# A nanobody against a YlxR family protein, side chain by side chain

The starting design was a 123-residue nanobody, modelled with all three of its binding loops against a YlxR family protein from Actinomycetes. All structures and effects on binding described here were computed, not measured.

Target sequence: MSGRTHGGACPERMCVGCRERAAKSDLLRIVRIGDECVPDDRGTLPGRGAYVHPAVVCLDQAVRRRAFSRALRSEGPLDTAALRLRVQRAAEQDE

Starting nanobody: EVQLVESGGGLVQPGGSLRLSCAASGFTFSSYFMSWVRQAPGKGLEWIGVITLTGWAYYNPSLKSLVTISRDNSKNTLYLQMNSLRAEDTATYYCARVNSIIGFGDISGMDIWGQGTTVTVSS

A model of the two together, with the target as the first chain:
Amino acid sequence: MSGRTHGGACPERMCVGCRERAAKSDLLRIVRIGDECVPDDRGTLPGRGAYVHPAVVCLDQAVRRRAFSRALRSEGPLDTAALRLRVQRAAEQDE
Amino acid sequence: EVQLVESGGGLVQPGGSLRLSCAASGFTFSSYFMSWVRQAPGKGLEWIGVITLTGWAYYNPSLKSLVTISRDNSKNTLYLQMNSLRAEDTATYYCARVNSIIGFGDISGMDIWGQGTTVTVSS
Repeated sequence: MSGRTHGGACPERMCVGCRERAAKSDLLRIVRIGDECVPDDRGTLPGRGAYVHPAVVCLDQAVRRRAFSRALRSEGPLDTAALRLRVQRAAEQDE
Repeated sequence: EVQLVESGGGLVQPGGSLRLSCAASGFTFSSYFMSWVRQAPGKGLEWIGVITLTGWAYYNPSLKSLVTISRDNSKNTLYLQMNSLRAEDTATYYCARVNSIIGFGDISGMDIWGQGTTVTVSS
């Protein structure tokens, strides 16, 4: 059963944190560089991408579930400090 | 006060090598991606590369074989190693703090810049 529409026929991706589908434009693209998750705000960085809502709740869920390593095809854990700082800075600037 | 101070520039012969340093103060250096950008005389800014929190670097493809970016978080210092220098590498070299990762080559994400250090490649 499907019947939801958000802004028309936008591409959708699944948030690796909460596992809900959302418009790609509502999600933060993440790529792997070395052993780090790097936020890709404009979608221009090369490589495989994963998507997460830019919210601490979804970030924490993705970390807890090891979702970034799985989605980005890493054999070991990935550092998410840059990603957390990105999400935190955006929230602070809106205040 | 947040500061970035570049050093190590000067005159170097073609084919030579040079290592630039950028000393950071007034902020938590280890929490920021850092970048090098250069400007040749009469030209616009040319992005060189960016380095992540743990030292992984991503480069402008046209410069990748000529440069290496590194950082020492314990010394709050960013480095640029340049090899096989040519006359066209004559420029002022700037270090910059990346505030927003909106694209590696997009300098609008860089909020704090040093004053630059000048490299002249001449025989």

Numbering runs sequentially along each chain rather than following an antibody scheme. The nanobody's CDR1 loop lay against the target's helical residues Ala82 and Arg89 and the strand residue Val38. CDR2 hydrogen-bonded to target Glu36 and rested on Ile33, Gly34, Pro46, Ala81 and Ala82. CDR3 covered target Ile33, Val38 and Leu45, and its Asp106 formed a salt bridge with Arg42 in a target loop.

Each variant was built on the best design so far, called the parent, and compared with it.

## CDR1 and CDR2, between the helix and Glu36

The binder bearing asparagine in place of both Ser31 and Thr54 was predicted to stick to the target far better than the starting design. In CDR1, Asn31 kept serine's backbone hydrogen bond to target Arg89 and added packing against Leu85. In CDR2, Thr54 had engaged only target Glu36, whereas Asn54 held it through a backbone hydrogen bond and also bonded to Asp35 and Asp79. This comparison alone could not divide the credit, and both asparagines were carried forward.

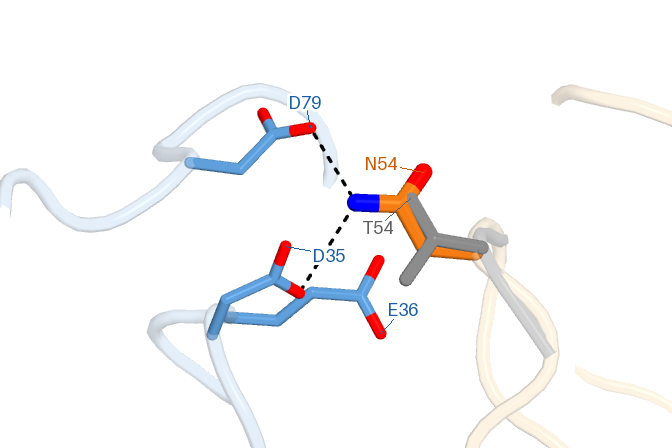
Asparagine (orange) in place of the binder's Thr54 (gray), with target Asp35, Glu36 and Asp79 in blue. Throughout, dashed lines are the polar contacts of just the one model drawn; a bond that most other predictions lack is treated as absent in the text.

The variant with methionine in place of Asn31 probably bound less strongly, according to the model. Methionine made the same contacts with target Leu85 and Arg89, and the binder's Ile101 gained packing against Val38, so the contacts did not explain the decline. Asn31 stayed.

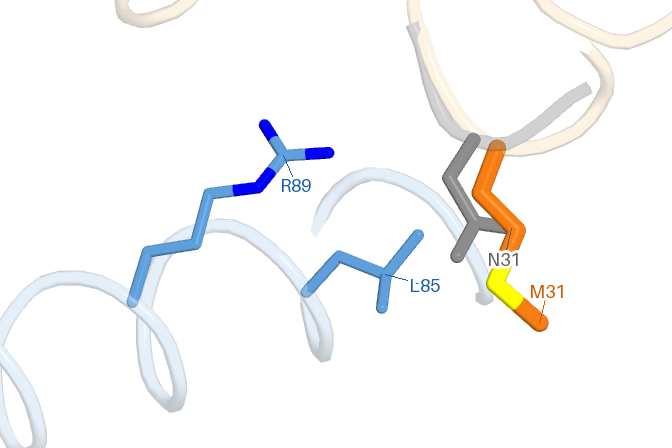
Methionine in place of Asn31, beside target Leu85 and Arg89.

The prediction for arginine in place of Thr52 was that it greatly weakened binding. This CDR2 threonine had hydrogen-bonded to target Glu36, and the variant could not be placed reliably on the target. Arginine might seem a natural partner for glutamate, but it was probably too long for the space.

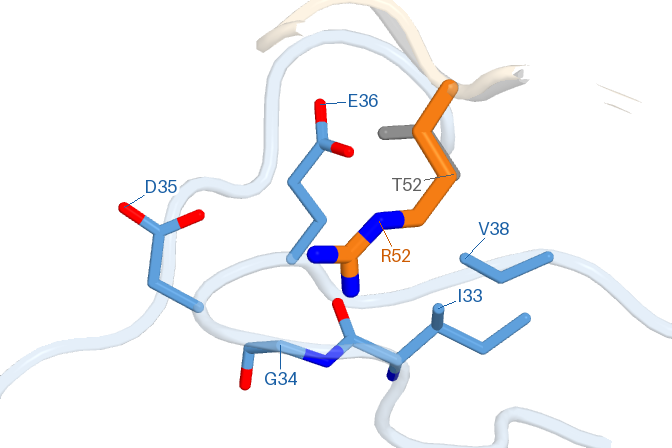
Arginine in place of Thr52, laid onto the parent's pose, with target Ile33, Gly34, Asp35, Glu36 and Val38.

## The Arg42 loop and the strand residues

Tyrosine in place of Ile102 appeared beneficial to predicted binding. At this CDR3 position, isoleucine had leaned only on target Arg42. Tyrosine lay against both Asp41 and Arg42 and added a backbone hydrogen bond to Thr44. A flat ring with a polar edge may suit this charged loop better than a purely greasy side chain. This variant became the parent.

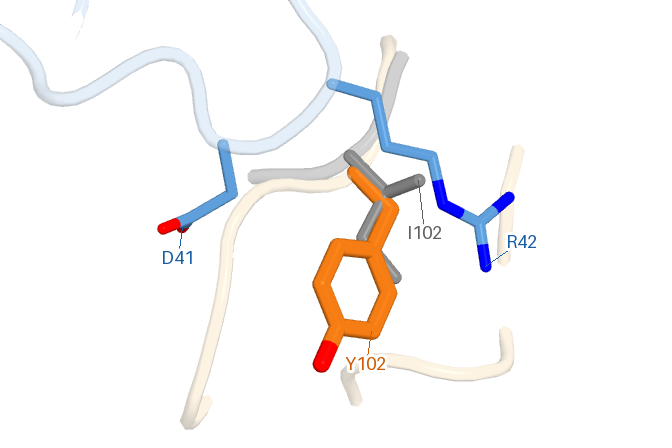
Tyrosine in place of Ile102, with target Asp41 and Arg42.

With phenylalanine in place of Thr52, the binder was expected to hold the target far less well than the parent. The ring touched target Ile33 and Val38 but gave up threonine's hydrogen bond to Glu36. Other hydrogen bonds went too: from the binder's Asn54 to Asp79, from its Trp56 to Asp35, and between the backbones of its Ile101 and Asp41. Together with the arginine result, this suggested that position 52 had little room for bulk.

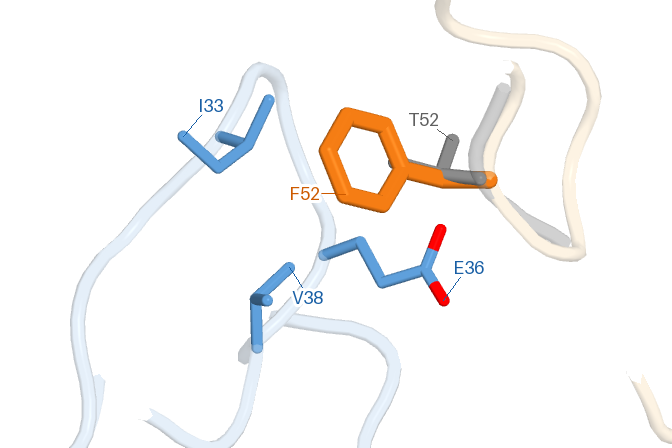
Phenylalanine in place of Thr52, near target Ile33, Glu36 and Val38.

The variant with arginine in place of Tyr58 and serine in place of Asn99 was computed to bind more strongly. In CDR2, the parent's Tyr58 had no consistent contact, and arginine only grazed target Ile33. In CDR3, serine brushed target Arg89 much as asparagine had. Such faint contacts explained little, and neither replacement could be singled out. Both passed into the new parent.

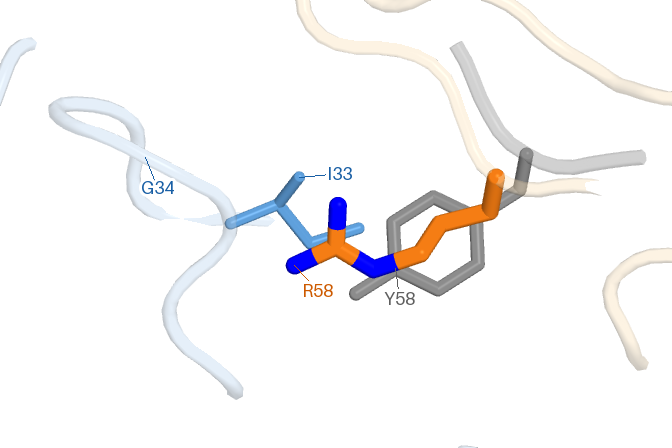
Arginine in place of Tyr58, with target Ile33 and Gly34.

## The acidic patch and its hydrophobic neighbours

The model suggested that threonine in place of Asn54 sharply weakened binding. Back at its starting identity, this residue still bonded to and packed against target Glu36, but no longer reached Asp35 or Asp79. This reversal isolated position 54 and showed that the asparagine mattered in itself. Its amide extends farther than threonine's hydroxyl, which probably let it donate hydrogen bonds to the aspartates. Asn54 was retained.

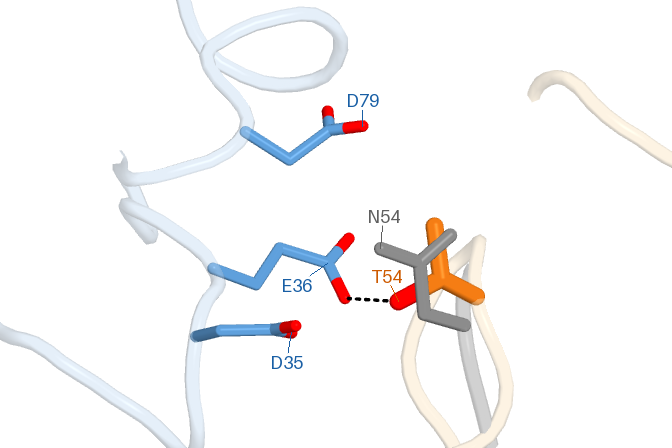
Threonine in place of Asn54, among target Asp35, Glu36 and Asp79.

Tryptophan in place of Ile101 appeared highly detrimental to modelled binding. In the parent, this CDR3 isoleucine nestled against target Val38, Pro39 and Leu45 while its backbone hydrogen-bonded to that of Asp41. The variant yielded no trustworthy bound structure. Both side chains are hydrophobic, so size and shape were the likelier problem.

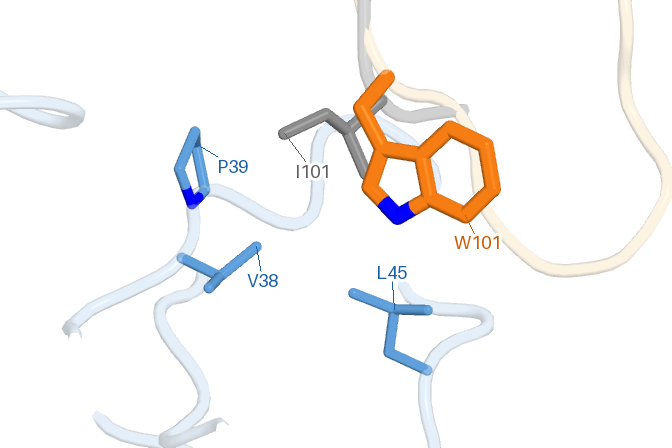
Tryptophan in place of Ile101, with target Val38, Pro39 and Leu45.

The binder bearing tyrosine in place of Phe33 and lysine in place of Leu53 was predicted to stick far worse than the parent. Phe33 in CDR1 had covered target Val38 and Ala82, while Leu53 in CDR2 sat on Ala81 and Ala82 and made a backbone hydrogen bond to Glu36. How the variant would sit was uncertain. Both replacements brought polar groups to a nonpolar surface, a plausible cost, though either could have been responsible.

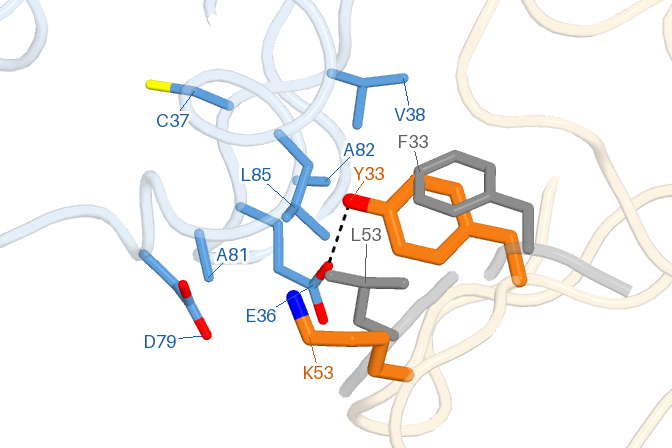
Lysine in place of Leu53 and tyrosine in place of Phe33, with target residues including Glu36, Val38, Ala81 and Ala82.

The variant with arginine in place of Trp56 probably bound far less strongly, going by the computation. This CDR2 tryptophan had lain across target Ile33 and Gly34 and hydrogen-bonded to Asp35. With arginine, no convincing arrangement emerged. Glycine leaves the backbone exposed for a broad ring to rest on, and a positive charge near the acidic residues was apparently no substitute for that fit.

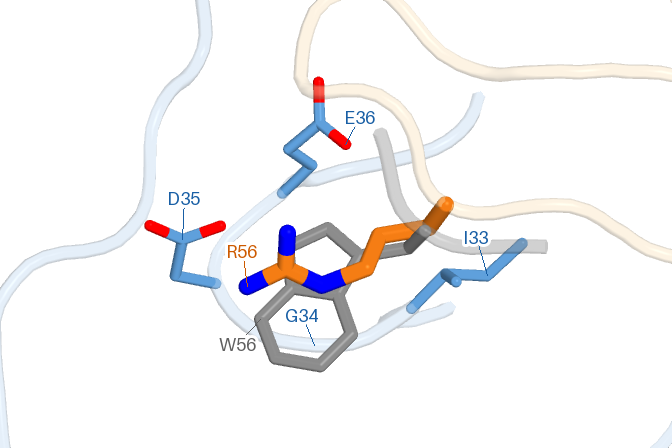
Arginine in place of Trp56, beside target Ile33, Gly34, Asp35 and Glu36.

The prediction was that methionine in place of Phe33 weakened binding considerably. Methionine kept the contact with target Val38 but lost Ala82. The binder's Tyr32, Thr52 and Trp56 picked up some packing, while its Asn54 lost the bond to Asp35 and its Ile101 came away from Pro39. The rigid ring seemed to bridge the target's strand and helix in a way that a flexible chain could not.

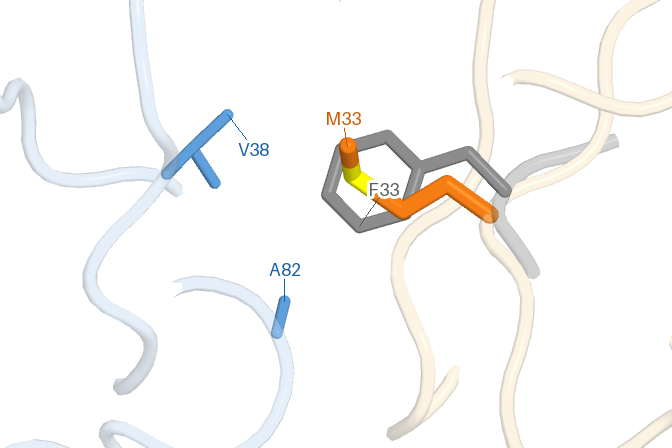
Methionine in place of Phe33, with target Val38 and Ala82.

Tyrosine in place of Leu53 looked very damaging to predicted binding. Leucine had fitted against the target helix at Ala81 and Ala82, with its backbone bonded to Glu36. The variant had no dependable placement to inspect, but a longer, rigid side chain may have held CDR2 away from this close approach. Leu53 stayed, as did Phe33, Trp56 and Ile101.

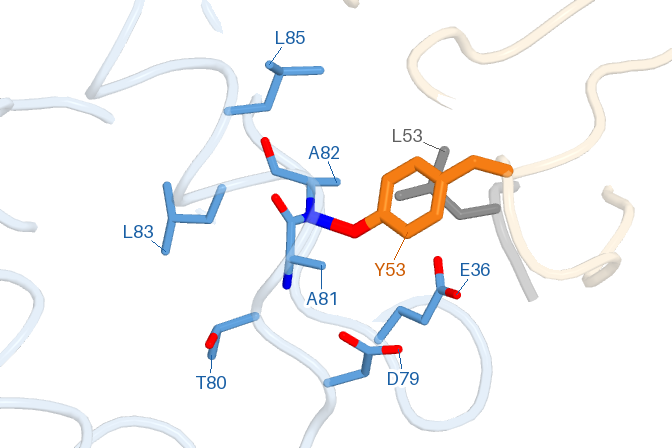
Tyrosine in place of Leu53, with target residues including Glu36, Asp79, Ala81, Ala82 and Leu85.

## Around target Ile33, Leu45 and Pro46

The binder with leucine in place of Phe104 was expected to stick less well than the parent. The CDR3 phenylalanine had spanned target Ile33, Leu45 and Pro46, whereas leucine reached only Leu45 and Pro46. Leucine preserved the hydrophobic character but seemed too small to cover the whole patch.

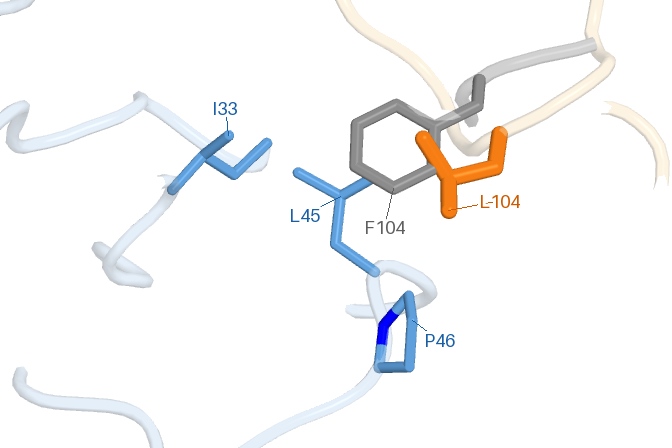
Leucine in place of Phe104, with target Ile33, Leu45 and Pro46.

The variant with tryptophan in place of Tyr32 and isoleucine in place of Phe104 was modelled as binding less strongly. In CDR1, tryptophan settled against target Arg89, which tyrosine had only skimmed, and Asn31 regained a backbone hydrogen bond to it that was absent in the parent. Isoleucine, however, kept just a light touch on target Leu45. The binder's Ile101 also lost Pro39, and its Tyr102 lost the bond to Thr44. A cost at position 104 would agree with the leucine result, but the tryptophan's own effect remained unknown. Neither replacement was kept.

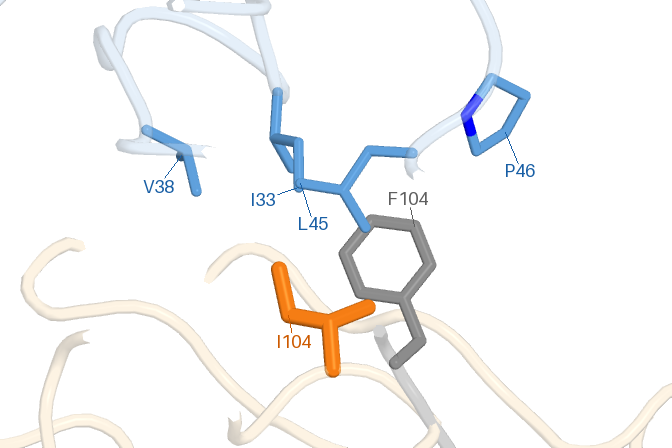
Isoleucine in place of Phe104, near target Ile33, Val38, Leu45 and Pro46.

## The flanks of the interface

The computation suggested that tyrosine in place of Arg58, together with serine in place of Tyr102, greatly weakened binding. Tyr58 rested on target Pro46, and the binder's Asn31 recovered its backbone bond to Arg89. Ser102 still touched target Arg42 but lost the packing with Asp41 and the bond to Thr44. That loss fitted the earlier advantage of tyrosine at 102, although position 58 could also have contributed.

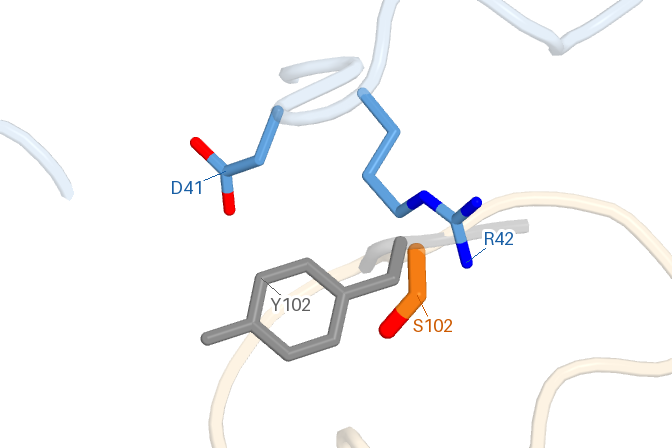
Serine in place of Tyr102, with target Asp41 and Arg42.

Phenylalanine in place of Arg58 appeared strongly detrimental to computed binding. Arginine had made only glancing contact with target Ile33, and phenylalanine found no lasting partner. The binder's Thr52 lost its packing with Ile33, while its Asn31 and Tyr32 gained contacts with Arg89. These shifts hardly accounted for so large a drop. One possibility was that a positive charge helped CDR2 near an acidic stretch of the target, though no salt bridge was seen there. The parent kept Arg58 and Tyr102.

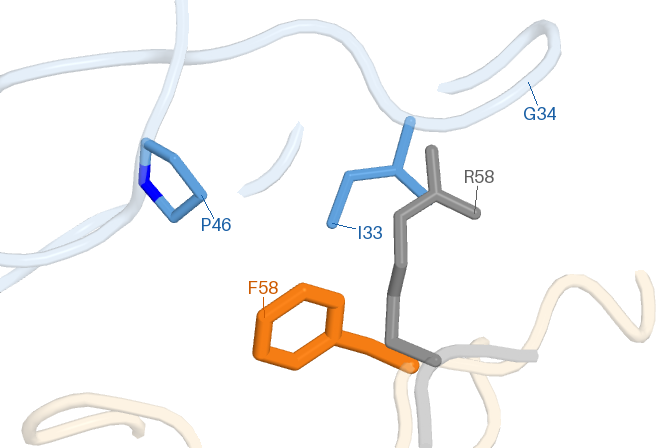
Phenylalanine in place of Arg58, with target Ile33, Gly34 and Pro46.

The binder bearing tyrosine in place of Ser99 was predicted to stick to the target better than the parent. Serine, like asparagine before it, had scarcely reached target Arg89. Tyrosine packed against that arginine and hydrogen-bonded to Gln93, a helical turn farther along. Arg89 also gained a backbone hydrogen bond from the binder's Asn31 and packing from its Tyr32. The longer side chain probably closed a gap between CDR3 and the helix, and it was kept.

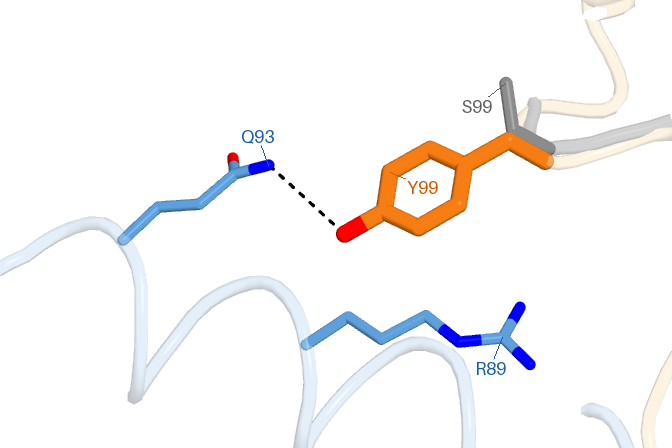
Tyrosine in place of Ser99, with target Arg89 and Gln93.

## The interface as a whole

The Tyr99 variant was the best of the series, with predicted binding far better than that of the starting design. It differed from the start by carrying Asn31, Asn54, Arg58, Tyr99 and Tyr102.

Final nanobody: EVQLVESGGGLVQPGGSLRLSCAASGFTFSNYFMSWVRQAPGKGLEWIGVITLNGWARYNPSLKSLVTISRDNSKNTLYLQMNSLRAEDTATYYCARVYSIYGFGDISGMDIWGQGTTVTVSS

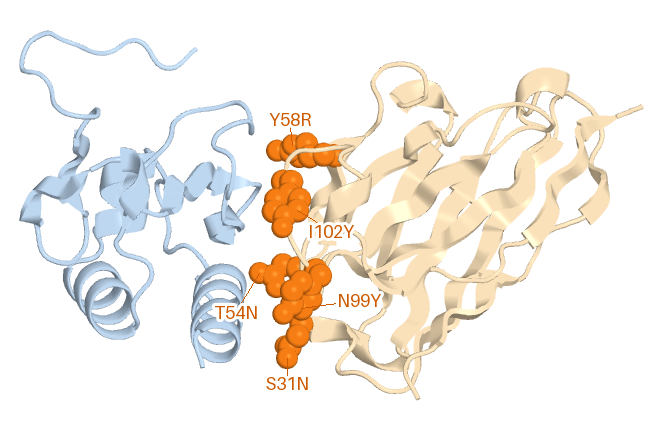
The whole final complex, with the target in pale blue, the binder in pale orange and the side chains that differ from the start as orange spheres.

Against this target, the predictions favored closely fitted hydrophobic side chains at the core of the binder's interface: Phe33 across target Val38 and Ala82, Leu53 on the helical alanines, Trp56 over Ile33 and Gly34, Ile101 against Val38 and Pro39, and Phe104 spanning Ile33, Leu45 and Pro46. At the acidic patch they favored compact, neutral hydrogen-bond donors, with Thr52 meeting target Glu36 and Asn54 also reaching Asp35 and Asp79.

Around that core, they favored tyrosine at binder position 99 for the helix and at 102 for the Arg42 loop. Arginine was preferred to phenylalanine at 58, and asparagine to methionine at 31, for reasons the contacts left unclear. The salt bridge from the binder's Asp106 remained in the final design but was never tested.

The predictions argued against extra bulk at binder positions 52, 53 and 101, against giving up the rings at 33, 56 and 104, and against putting arginine at 52 or 56 merely because acidic residues lay nearby. They favored leaving the fitted core intact and extending its reach with side chains that could both pack and hydrogen-bond.